Binding a Methylated-DNA–Protein-Cysteine Methyltransferase: Worked Variants of a Minibinder

The target is methylated-DNA–protein-cysteine methyltransferase from the Terrabacteria group.

Target sequence: MTKRWTVVDTPVGPLGLAVDDIGLCRVLFGAQDVPVEVDPLLDEVAEQLRAYFAGELIDFTVPVSIRRGSDFERAVWAELSRIPYGETHTYGEVARAVGEPDAARAVGMACNRNPVGVVVPCHRVVGAGGKLVGFGGGLPAKRHLLELEARVRMEHDWLA

Starting binder: MTFLELFIEFLDKREEAKRKGEPSERGREVFRRLKELLRSEDPEIQESKPEAYEIVQWYYGNPRRFRRELEELRRRLR

This is the structural model for those sequences.
């Protein structure tokens, strides 16, 4: 099973993308020296990411292939995917949702290990009071994603 | 009128439009103007956007907090 790579320029910097035979398996923030290959799945992922950053896509439909992580980490990443576009949950809320109510710090660590950021939306998890605590792509990128989603949600739901 | 003041008026006009079944003339102007300012790169507007976006996020996931934060914003802008 061979990974294929490309890079997409975005408002939060270049994103390196890797797909395998199942789906998207890596999103790398600040990617450098990543191969640029031709692949129909890479093209679809790149197209959806461009649409996402343009505020034109709410739900990603590309398949995701996660082949790493503990049972706990995978449970966290699955729960992240249930957080709707434009909403946020706290680390404690995610911890409770995965059945580990005392594990908010471990949820934060799992979020940082998310192999497919943006598409699996770890940016939607925040600290108490909405505080931005960490993100694999850096806090400026996290703020950008959250602001984009709030604006689009307001434009669609409130200003349409 | 500041961005946050316009945002507050937008929320008021949105509620009014829901009750009456359609926006007022002022409501339509406020909706249009807010859409323009959301795309603005003016530094003063950019500095104000995060607070409005946080309030929007609470609306969808935490209605009680949405009301509290909006009430606090109204009080600050008076």
């Amino acid at each position: 099973m061979t990974k294929r790579w490309t890079v997409v320029d975005t408002p939060v910097g270049p994103l390196g993308l890797a797909v395998d035979d199942i789906g998207l398996c890596r999103v790398l923030f600040g990617a450098q020296d990543v191969p640029v290959e031709v692949d129909p799945l890479l093209d679809e992922v790149a197209e959806q990411l461009r649409a996402y950053f343009a505020g034109e896509l709410i739900d990603f439909t590309v398949p995701v292939s996660i082949r790493r992580g503990s049972d706990f980490e995978r449970a966290v990443w699955a729960e992240l995917s249930r957080i709707p576009y434009g909403e946020t949950h706290t680390y404690g809320e995610v911890a409770r949702a995965v059945g580990e109510p005392d594990a908010a710090r471990a949820v934060g660590m799992a979020c940082n290990r998310n192999p497919v950021g943006v598409v699996v939306p770890c940016h939607r998890v925040v600290g108490a009071g909405g505080k931005l605590v960490g993100f694999g792509g850096g806090l400026p990128a996290k703020r950008h994603l959250l602001e984009l989603e709030a604006r689009v949600r307001m434009e669609h739901d409130w200003l349409a | 009128m500041t961005f946050l003041e316009l945002f507050i008026e937008f929320l008021d006009k949105r509620e009014e439009a829901k009750r009456k079944g359609e926006p007022s003339e002022r409501g339509r102007e406020v909706f249009r103007r807010l859409k323009e300012l959301l795309r603005s790169e003016d530094p003063e507007i950019q500095e104000s956007k995060p607070e409005a976006y946080e309030i929007v996020q609470w609306y969808y996931g935490n209605p009680r907090r949405f009301r509290r934060e909006l009430e606090e914003l109204r009080r600050r802008l008076r």

Every effect on binding reported here comes from a computed interface score, not from an experiment, and the structures are modelled as well.

1. In the starting design, binder Q57, on helix 3, hydrogen-bonds to the backbone of target L146 and rests against A150, while G61, one turn further along, has no steady target contact. What happens with Q57R + G61S? The variant ranks far better than the start and becomes the running best. R57 now lies against L146 and A150, having given up the hydrogen bond, and S61 hydrogen-bonds to T88, including its backbone. A likely part of the gain is that serine brings a polar side chain where glycine has none, but the two mutations arrive together and their shares can't be separated.

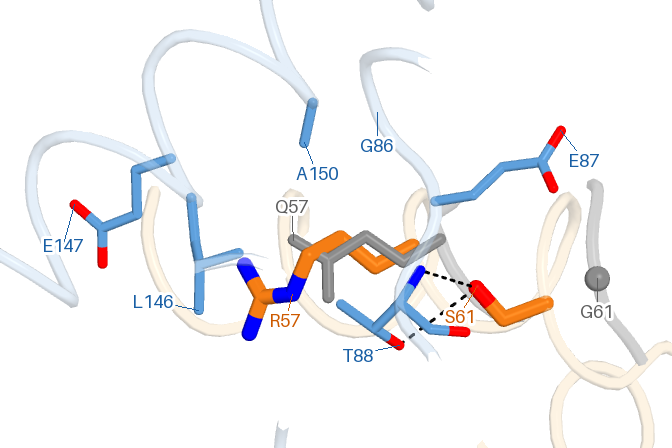
Close-up of Q57R and G61S near target T88, L146 and A150, with the old side chains in gray, the new ones orange and the target's residues blue. Here and below, any dashes link polar atoms that lie close in one sampled model; the description keeps to bonds found in a majority of the models.

2. R57 of the running best touches L146 and A150 of the target. Does R57K, which keeps the positive charge, serve as well? Computed binding goes down by a large margin, so R57 stays. K57 makes only slight contact with L146 and none with A150, and binder Y60 loses its hydrogen bond to D157. New contacts from F7 and Y53 to M154 don't make up for this. Since both side chains are positive, charge alone can't explain the difference; arginine's larger, flatter end group probably covers this surface better.

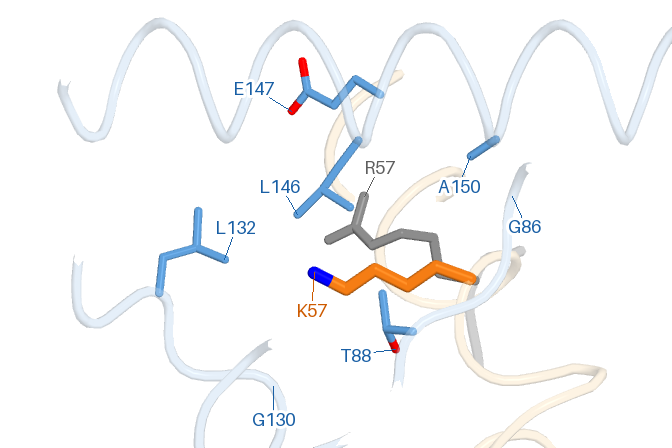
Close-up of R57K, with target residues including L146, E147 and A150.

3. Binder Y60, on helix 3, lies against target E87, R153 and W158 and hydrogen-bonds to D157 and W158. Could a negative side chain take its place, as in Y60E? This is computed to be strongly unfavorable, and the running best is unchanged. The model no longer places the binder dependably, so no new contacts can be read. A fair inference is that glutamate gives up the aromatic ring and also brings a negative charge near two acidic target residues, E87 and D157.

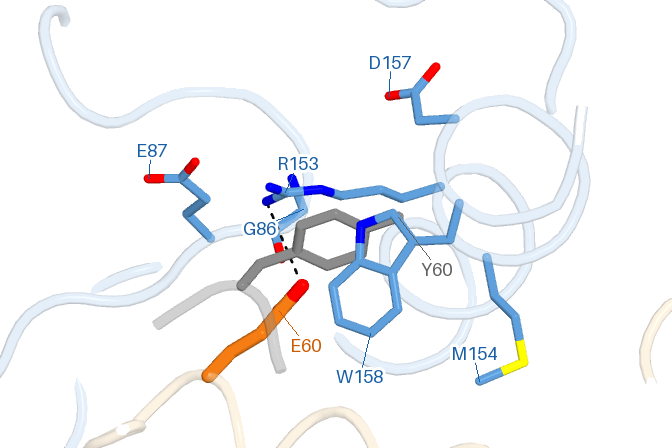
Close-up of Y60E, with target E87, R153, D157 and W158 among the residues drawn.

4. Earlier on the same helix, Y53 sits against target E147, A150 and R151. What does a larger aromatic residue do there, in Y53W? The result is a large predicted loss, and Y53 is kept. W53 still reaches E147 and R151 and adds M154, but it no longer meets A150, and neighboring P50 loses E147. The bulkier tryptophan probably doesn't fit the space that tyrosine fills, though the contacts alone hardly account for so large a drop.

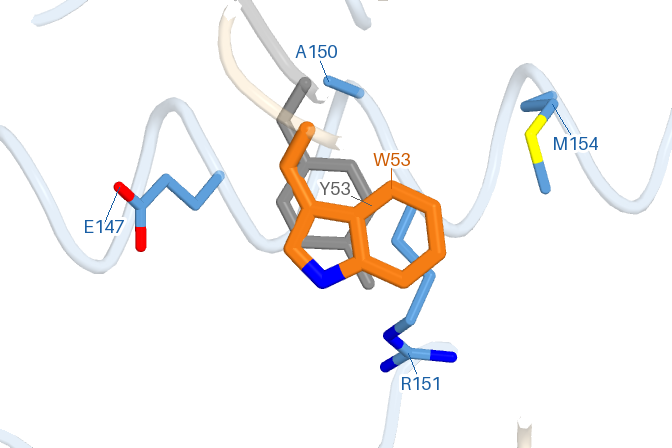
Close-up of Y53W, with target E147, A150, R151 and M154.

5. On helix 2, binder L38 rests against target M154. Would the bigger, aromatic side chain of L38F improve on it? The variant ranks far worse and is not carried forward. F38 does hold M154 and adds R151, yet the whole binder shifts: F10 and L34 lose L159, L11 loses W158, and F7, F10 and R14 pick up other contacts. Phenylalanine is probably too large for this spot, so that one local contact is won at the expense of several others.

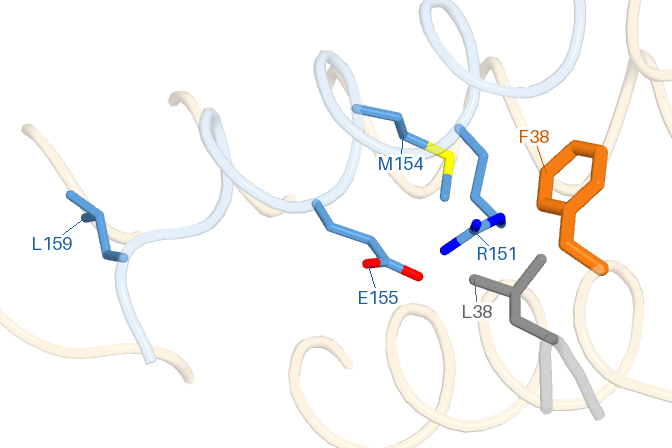
Close-up of L38F, with target R151, M154, E155 and L159.

6. Binder R65, on helix 4, lies against target G129, in a loop. Can an uncharged, greasy side chain do the same job, as in R65L? Computed binding goes down, plainly though not drastically, and arginine remains. L65 has no steady target contact, W58 loses G129 and G130, and Y60 loses E87. Leucine is shorter and can't make polar interactions through its side chain, which probably suits this exposed loop less well.

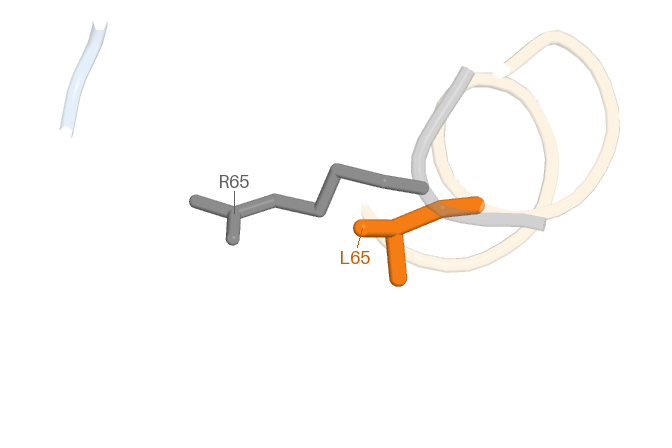
Close-up of R65L, with the old binder laid onto the new pose; no target residue is close enough to be drawn.

7. Two positions change at once in R14P + V56H. R14, on helix 1, touches target W158; V56, on helix 3, sits among A150, M154 and W158. How does the pair fare? It is computed to be far less favorable than the running best, which stands. Neither new residue is placed with confidence, so their contacts can't be compared. Proline tends to disrupt a helix, and histidine is more polar than the valine it replaces; either could contribute, and this variant can't say which does.

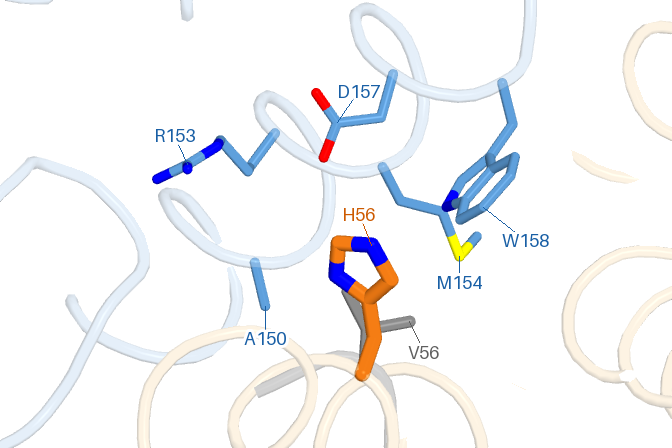
Close-up of V56H, with target A150, M154 and W158 among the residues drawn.

8. F10, on helix 1, lies against target W158 and L159. Does a still larger aromatic ring, in F10W, do better? It brings a large predicted loss, so phenylalanine stays. W10 keeps W158 and gains M154 but leaves L159, and R14 forms a salt bridge with D157. Meanwhile L11 loses W158, and L34 and K35 both lose L159. The extra bulk probably displaces the neighbors, and even a new salt bridge doesn't rescue the prediction.

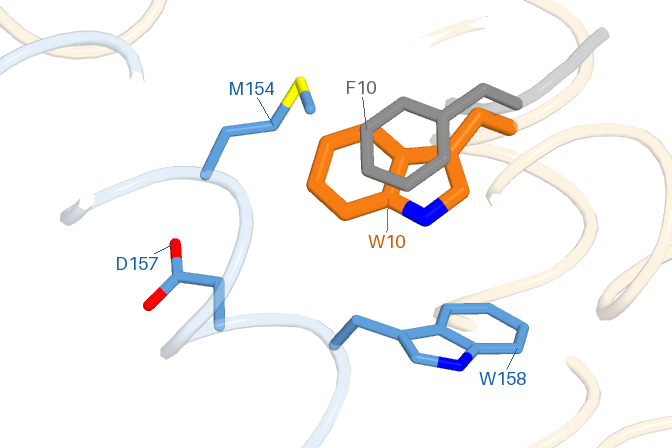
Close-up of F10W, with the old binder laid onto the new pose and target M154, D157 and W158.

9. P50, at the start of helix 3, touches target E147, and R65 rests against G129. What is the effect of P50G + R65L? The variant ranks far worse, and neither mutation is kept. G50 has only slight contact with E147, as expected of a residue without a side chain. L65 does lie against G129 this time, so holding that contact isn't enough. R65L alone was already unfavorable; whether P50G deepens the loss can't be settled here.

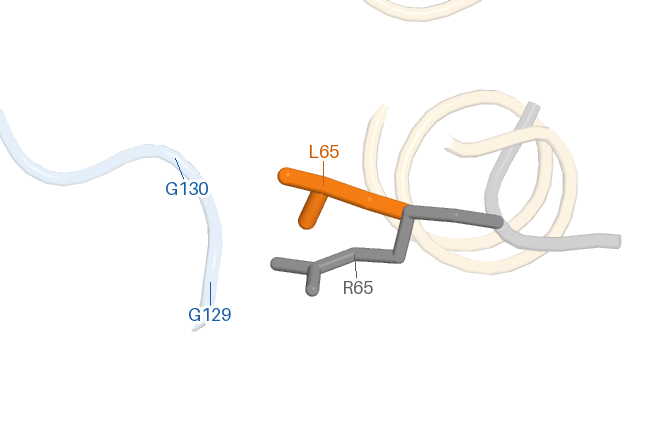
Close-up of R65L, with target G129 and G130.

10. V56 touches target A150, M154 and W158. Methionine is also hydrophobic, but longer and more flexible: is V56M an acceptable swap? Computed binding falls sharply, and valine is retained. M56 keeps A150 and M154 but loses W158, and the binder shifts. R14 gains a salt bridge with D157, while F10 and L34 lose L159 and L11 loses W158. The compact valine probably fits between these residues in a way that the longer side chain doesn't.

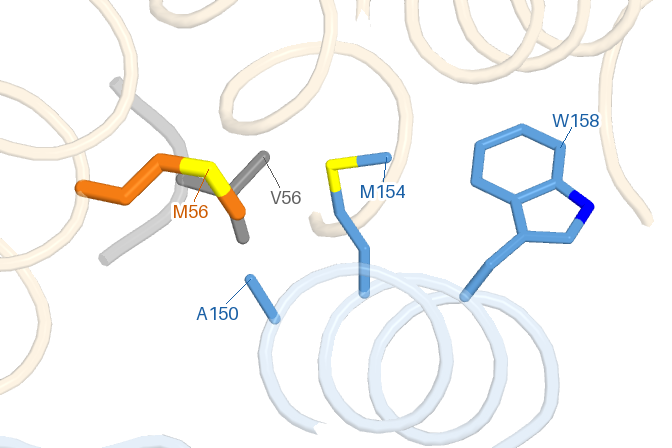
Close-up of V56M, with target A150, M154 and W158.

11. Now two aromatic residues are replaced together, in F10S + Y60R. F10 covers target W158 and L159; Y60 meets E87, R153 and W158 and hydrogen-bonds to D157 and W158. What becomes of binding? A large loss is predicted, and the running best holds. Neither S10 nor R60 has a dependable placement. Serine is small and polar where a broad hydrophobic ring had been, and arginine puts a positive charge near the target's own R153. Both are plausible costs, but they can't be told apart.

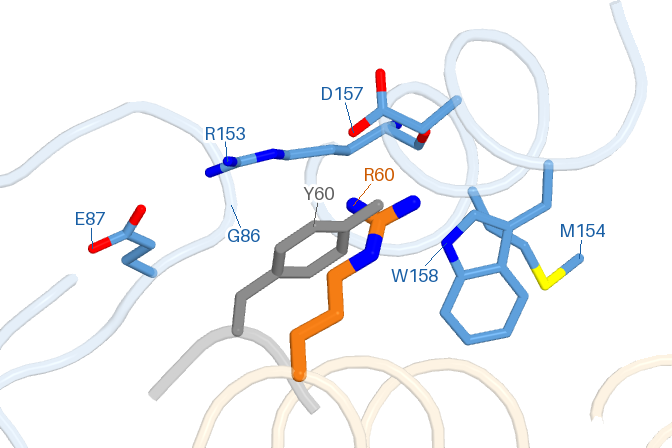
Close-up of Y60R, laid onto the earlier design's pose, with target E87, R153, D157 and W158 among the residues drawn.

12. P50 rests against target E147, while F66, on helix 4, has no steady target contact. What follows from P50G + F66Y? The variant ranks worse, a plain loss, and is set aside. G50 keeps only a trace of contact with E147, Y66 just reaches W158, and V56 loses A150. Glycine has no side chain to cover E147, which may matter, but the contacts don't show which mutation is responsible.

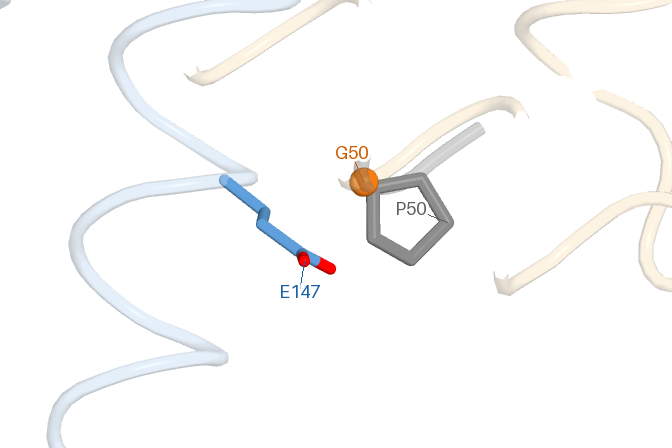
Close-up of P50G, with target E147.

13. Histidine is a ring too, though smaller than tyrosine and without its hydroxyl. Can Y60H keep what Y60 has, namely contact with target E87, R153 and W158 and hydrogen bonds to D157 and W158? It is computed to be strongly unfavorable, and Y60 remains. H60 touches only E87. V56 also loses A150, while Y53 gains M154. The smaller ring probably can't span the same set of target residues.

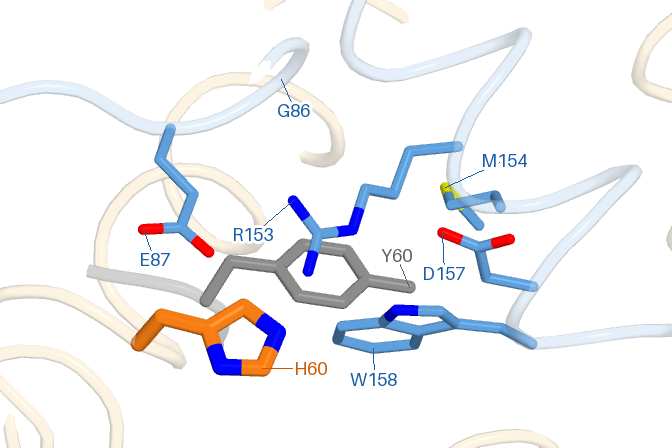
Close-up of Y60H, with target E87, R153, D157 and W158 among the residues drawn.

14. L11, on helix 1, touches target W158; V56 touches A150, M154 and W158. If leucine is trimmed as valine is lengthened, in L11V + V56M, do the two changes balance? The pair ranks far worse, and the running best is untouched. V11 still meets W158, and M56 holds M154 and W158 but not A150; P50 also loses E147. V56M was unfavorable alone, so it may well account for much of this loss, while the effect of L11V remains unknown.

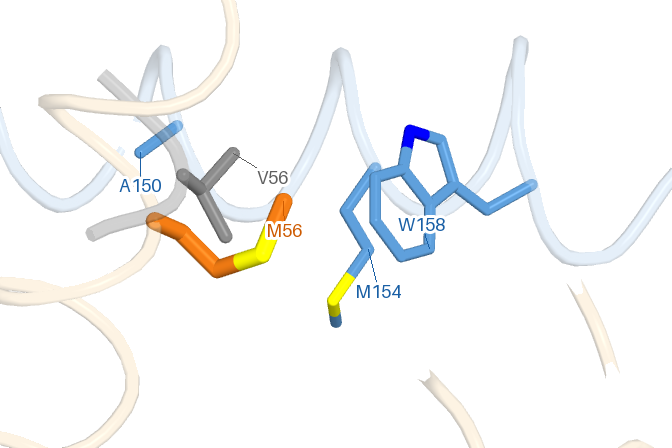
Close-up of V56M in the paired variant, with target A150, M154 and W158.

15. V56 sits among target A150, M154 and W158, and nearby Y59 also lies against W158. How does V56K + Y59L change the prediction? Computed binding drops by a large margin, and both original residues stay. The model gives no trustworthy position for K56 or L59. Lysine would place a charge in a largely hydrophobic spot, a probable cost, while leucine lacks tyrosine's aromatic ring; the two effects are not separated.

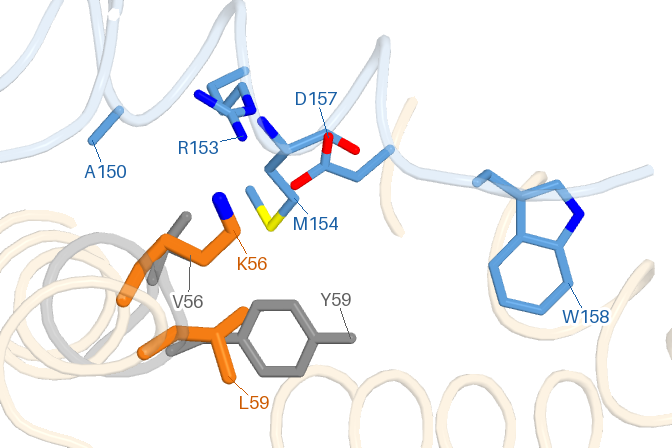
Close-up of V56K and Y59L, with target A150, M154 and W158 among the residues drawn.

16. On helix 2, F31 has only slight contact with target L159, near the end of the target chain. What does a long, positively charged side chain do here, in F31K? The mutation is computed to be favorable, a plain gain, and the variant becomes the running best. K31 lies along L159 and hydrogen-bonds to the backbone of A160, although L34 loses its own contact with L159. The likely reason is that lysine's side chain can form a hydrogen bond and phenylalanine's can't.

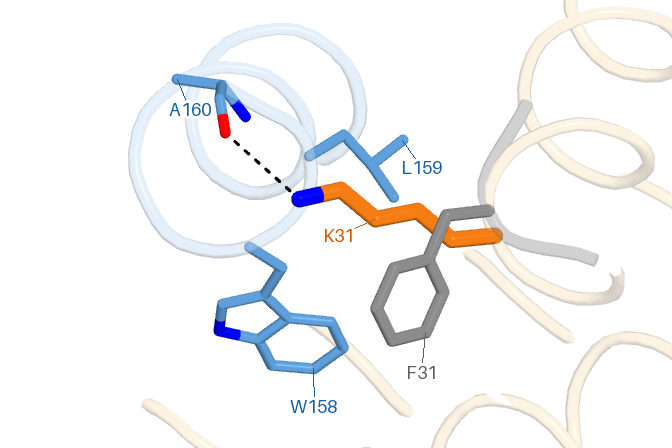
Close-up of F31K, with target W158, L159 and A160.

17. With K31 in place, consider E44D + P50G. E44 has no steady target contact, and P50 lies against target E147. Does the pair matter? It ranks about the same as the running best, so nothing is carried forward. D44 still has no steady contact, and G50 is left with slight contact to E147. Aspartate keeps glutamate's charge, so little change is expected there, and losing most of the P50 contact seems affordable in this setting.

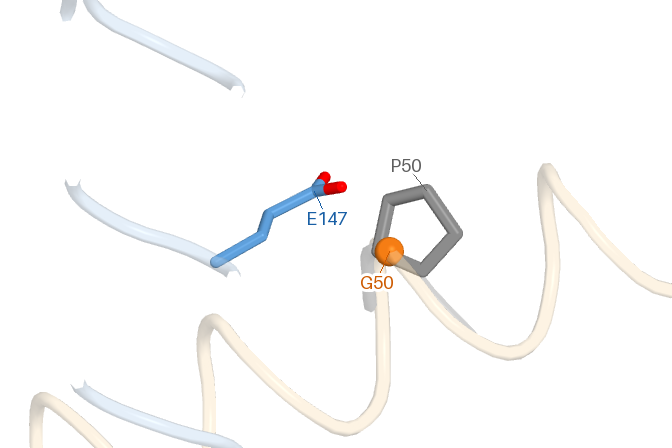
Close-up of P50G, with target E147.

18. Y53 rests against target E147, A150 and R151; Y60 meets E87 and R153 and hydrogen-bonds to D157 and W158. What if both tyrosines go, in Y53W + Y60L? A large predicted loss results, and the running best stands. Neither new side chain is placed reliably. Y53W was already unfavorable on its own, and leucine has no polar group in its side chain to replace tyrosine's hydrogen bonds, so both may contribute, in unknown proportion.

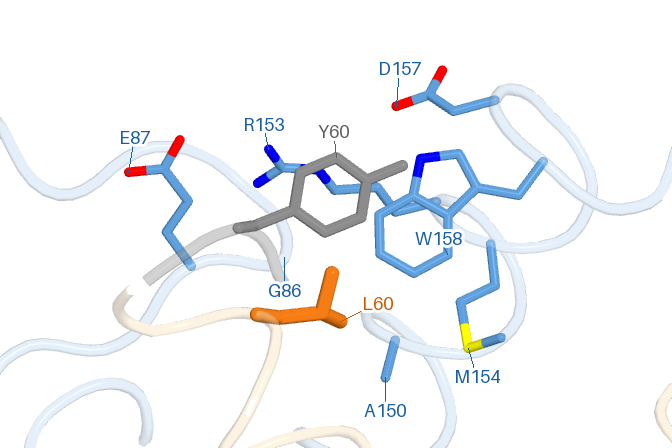
Close-up of Y60L, with target E87, R153, D157 and W158 among the residues drawn.

The overall best is therefore the starting design with Q57R, G61S and F31K, and it ranks far better than the start.

Final design: MTFLELFIEFLDKREEAKRKGEPSERGREVKRRLKELLRSEDPEIQESKPEAYEIVRWYYSNPRRFRRELEELRRRLR

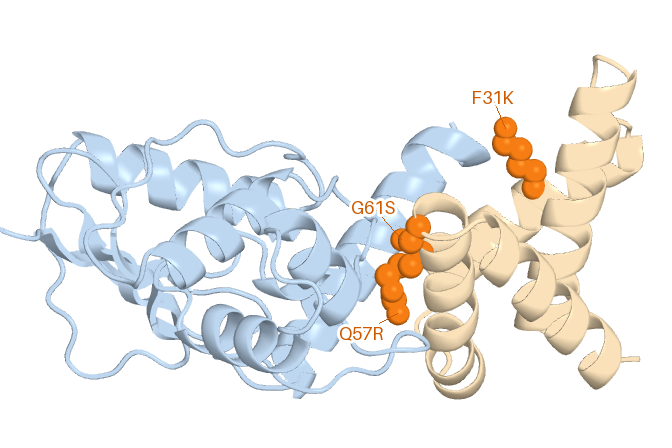
The whole final complex, with the target in pale blue, the binder in pale orange and the side chains that differ from the start as orange spheres.

What, then, does this target want from a binder? The predictions favor a snug, mostly hydrophobic and aromatic surface against A150, M154, W158 and L159, with polar groups around its edge. Binder position 60 calls for tyrosine, whose ring and hydrogen bonds serve E87, R153, D157 and W158 together; glutamate and histidine each fail alone, and arginine and leucine fail in pairs. Position 53 also favors tyrosine over tryptophan, position 10 phenylalanine over tryptophan, position 38 leucine over phenylalanine, and position 56 valine over methionine. At these sites extra size is no advantage, and a new contact or salt bridge doesn't guarantee a better prediction.

At the edge, position 57 favors arginine over lysine, position 65 arginine over leucine, and position 31 lysine over phenylalanine. Serine at 61 looks useful for reaching T88, but it was tested only alongside Q57R. Position 50 seems more forgiving: glycine there came with losses in two pairs but made no real difference in a third. Positions 11, 14 and 59 all touch W158, yet they changed only in pairs, so their own weight remains open. What the predictions advise against is enlarging a side chain that already fits, putting charge at 56 or 60, and trading away tyrosine 60.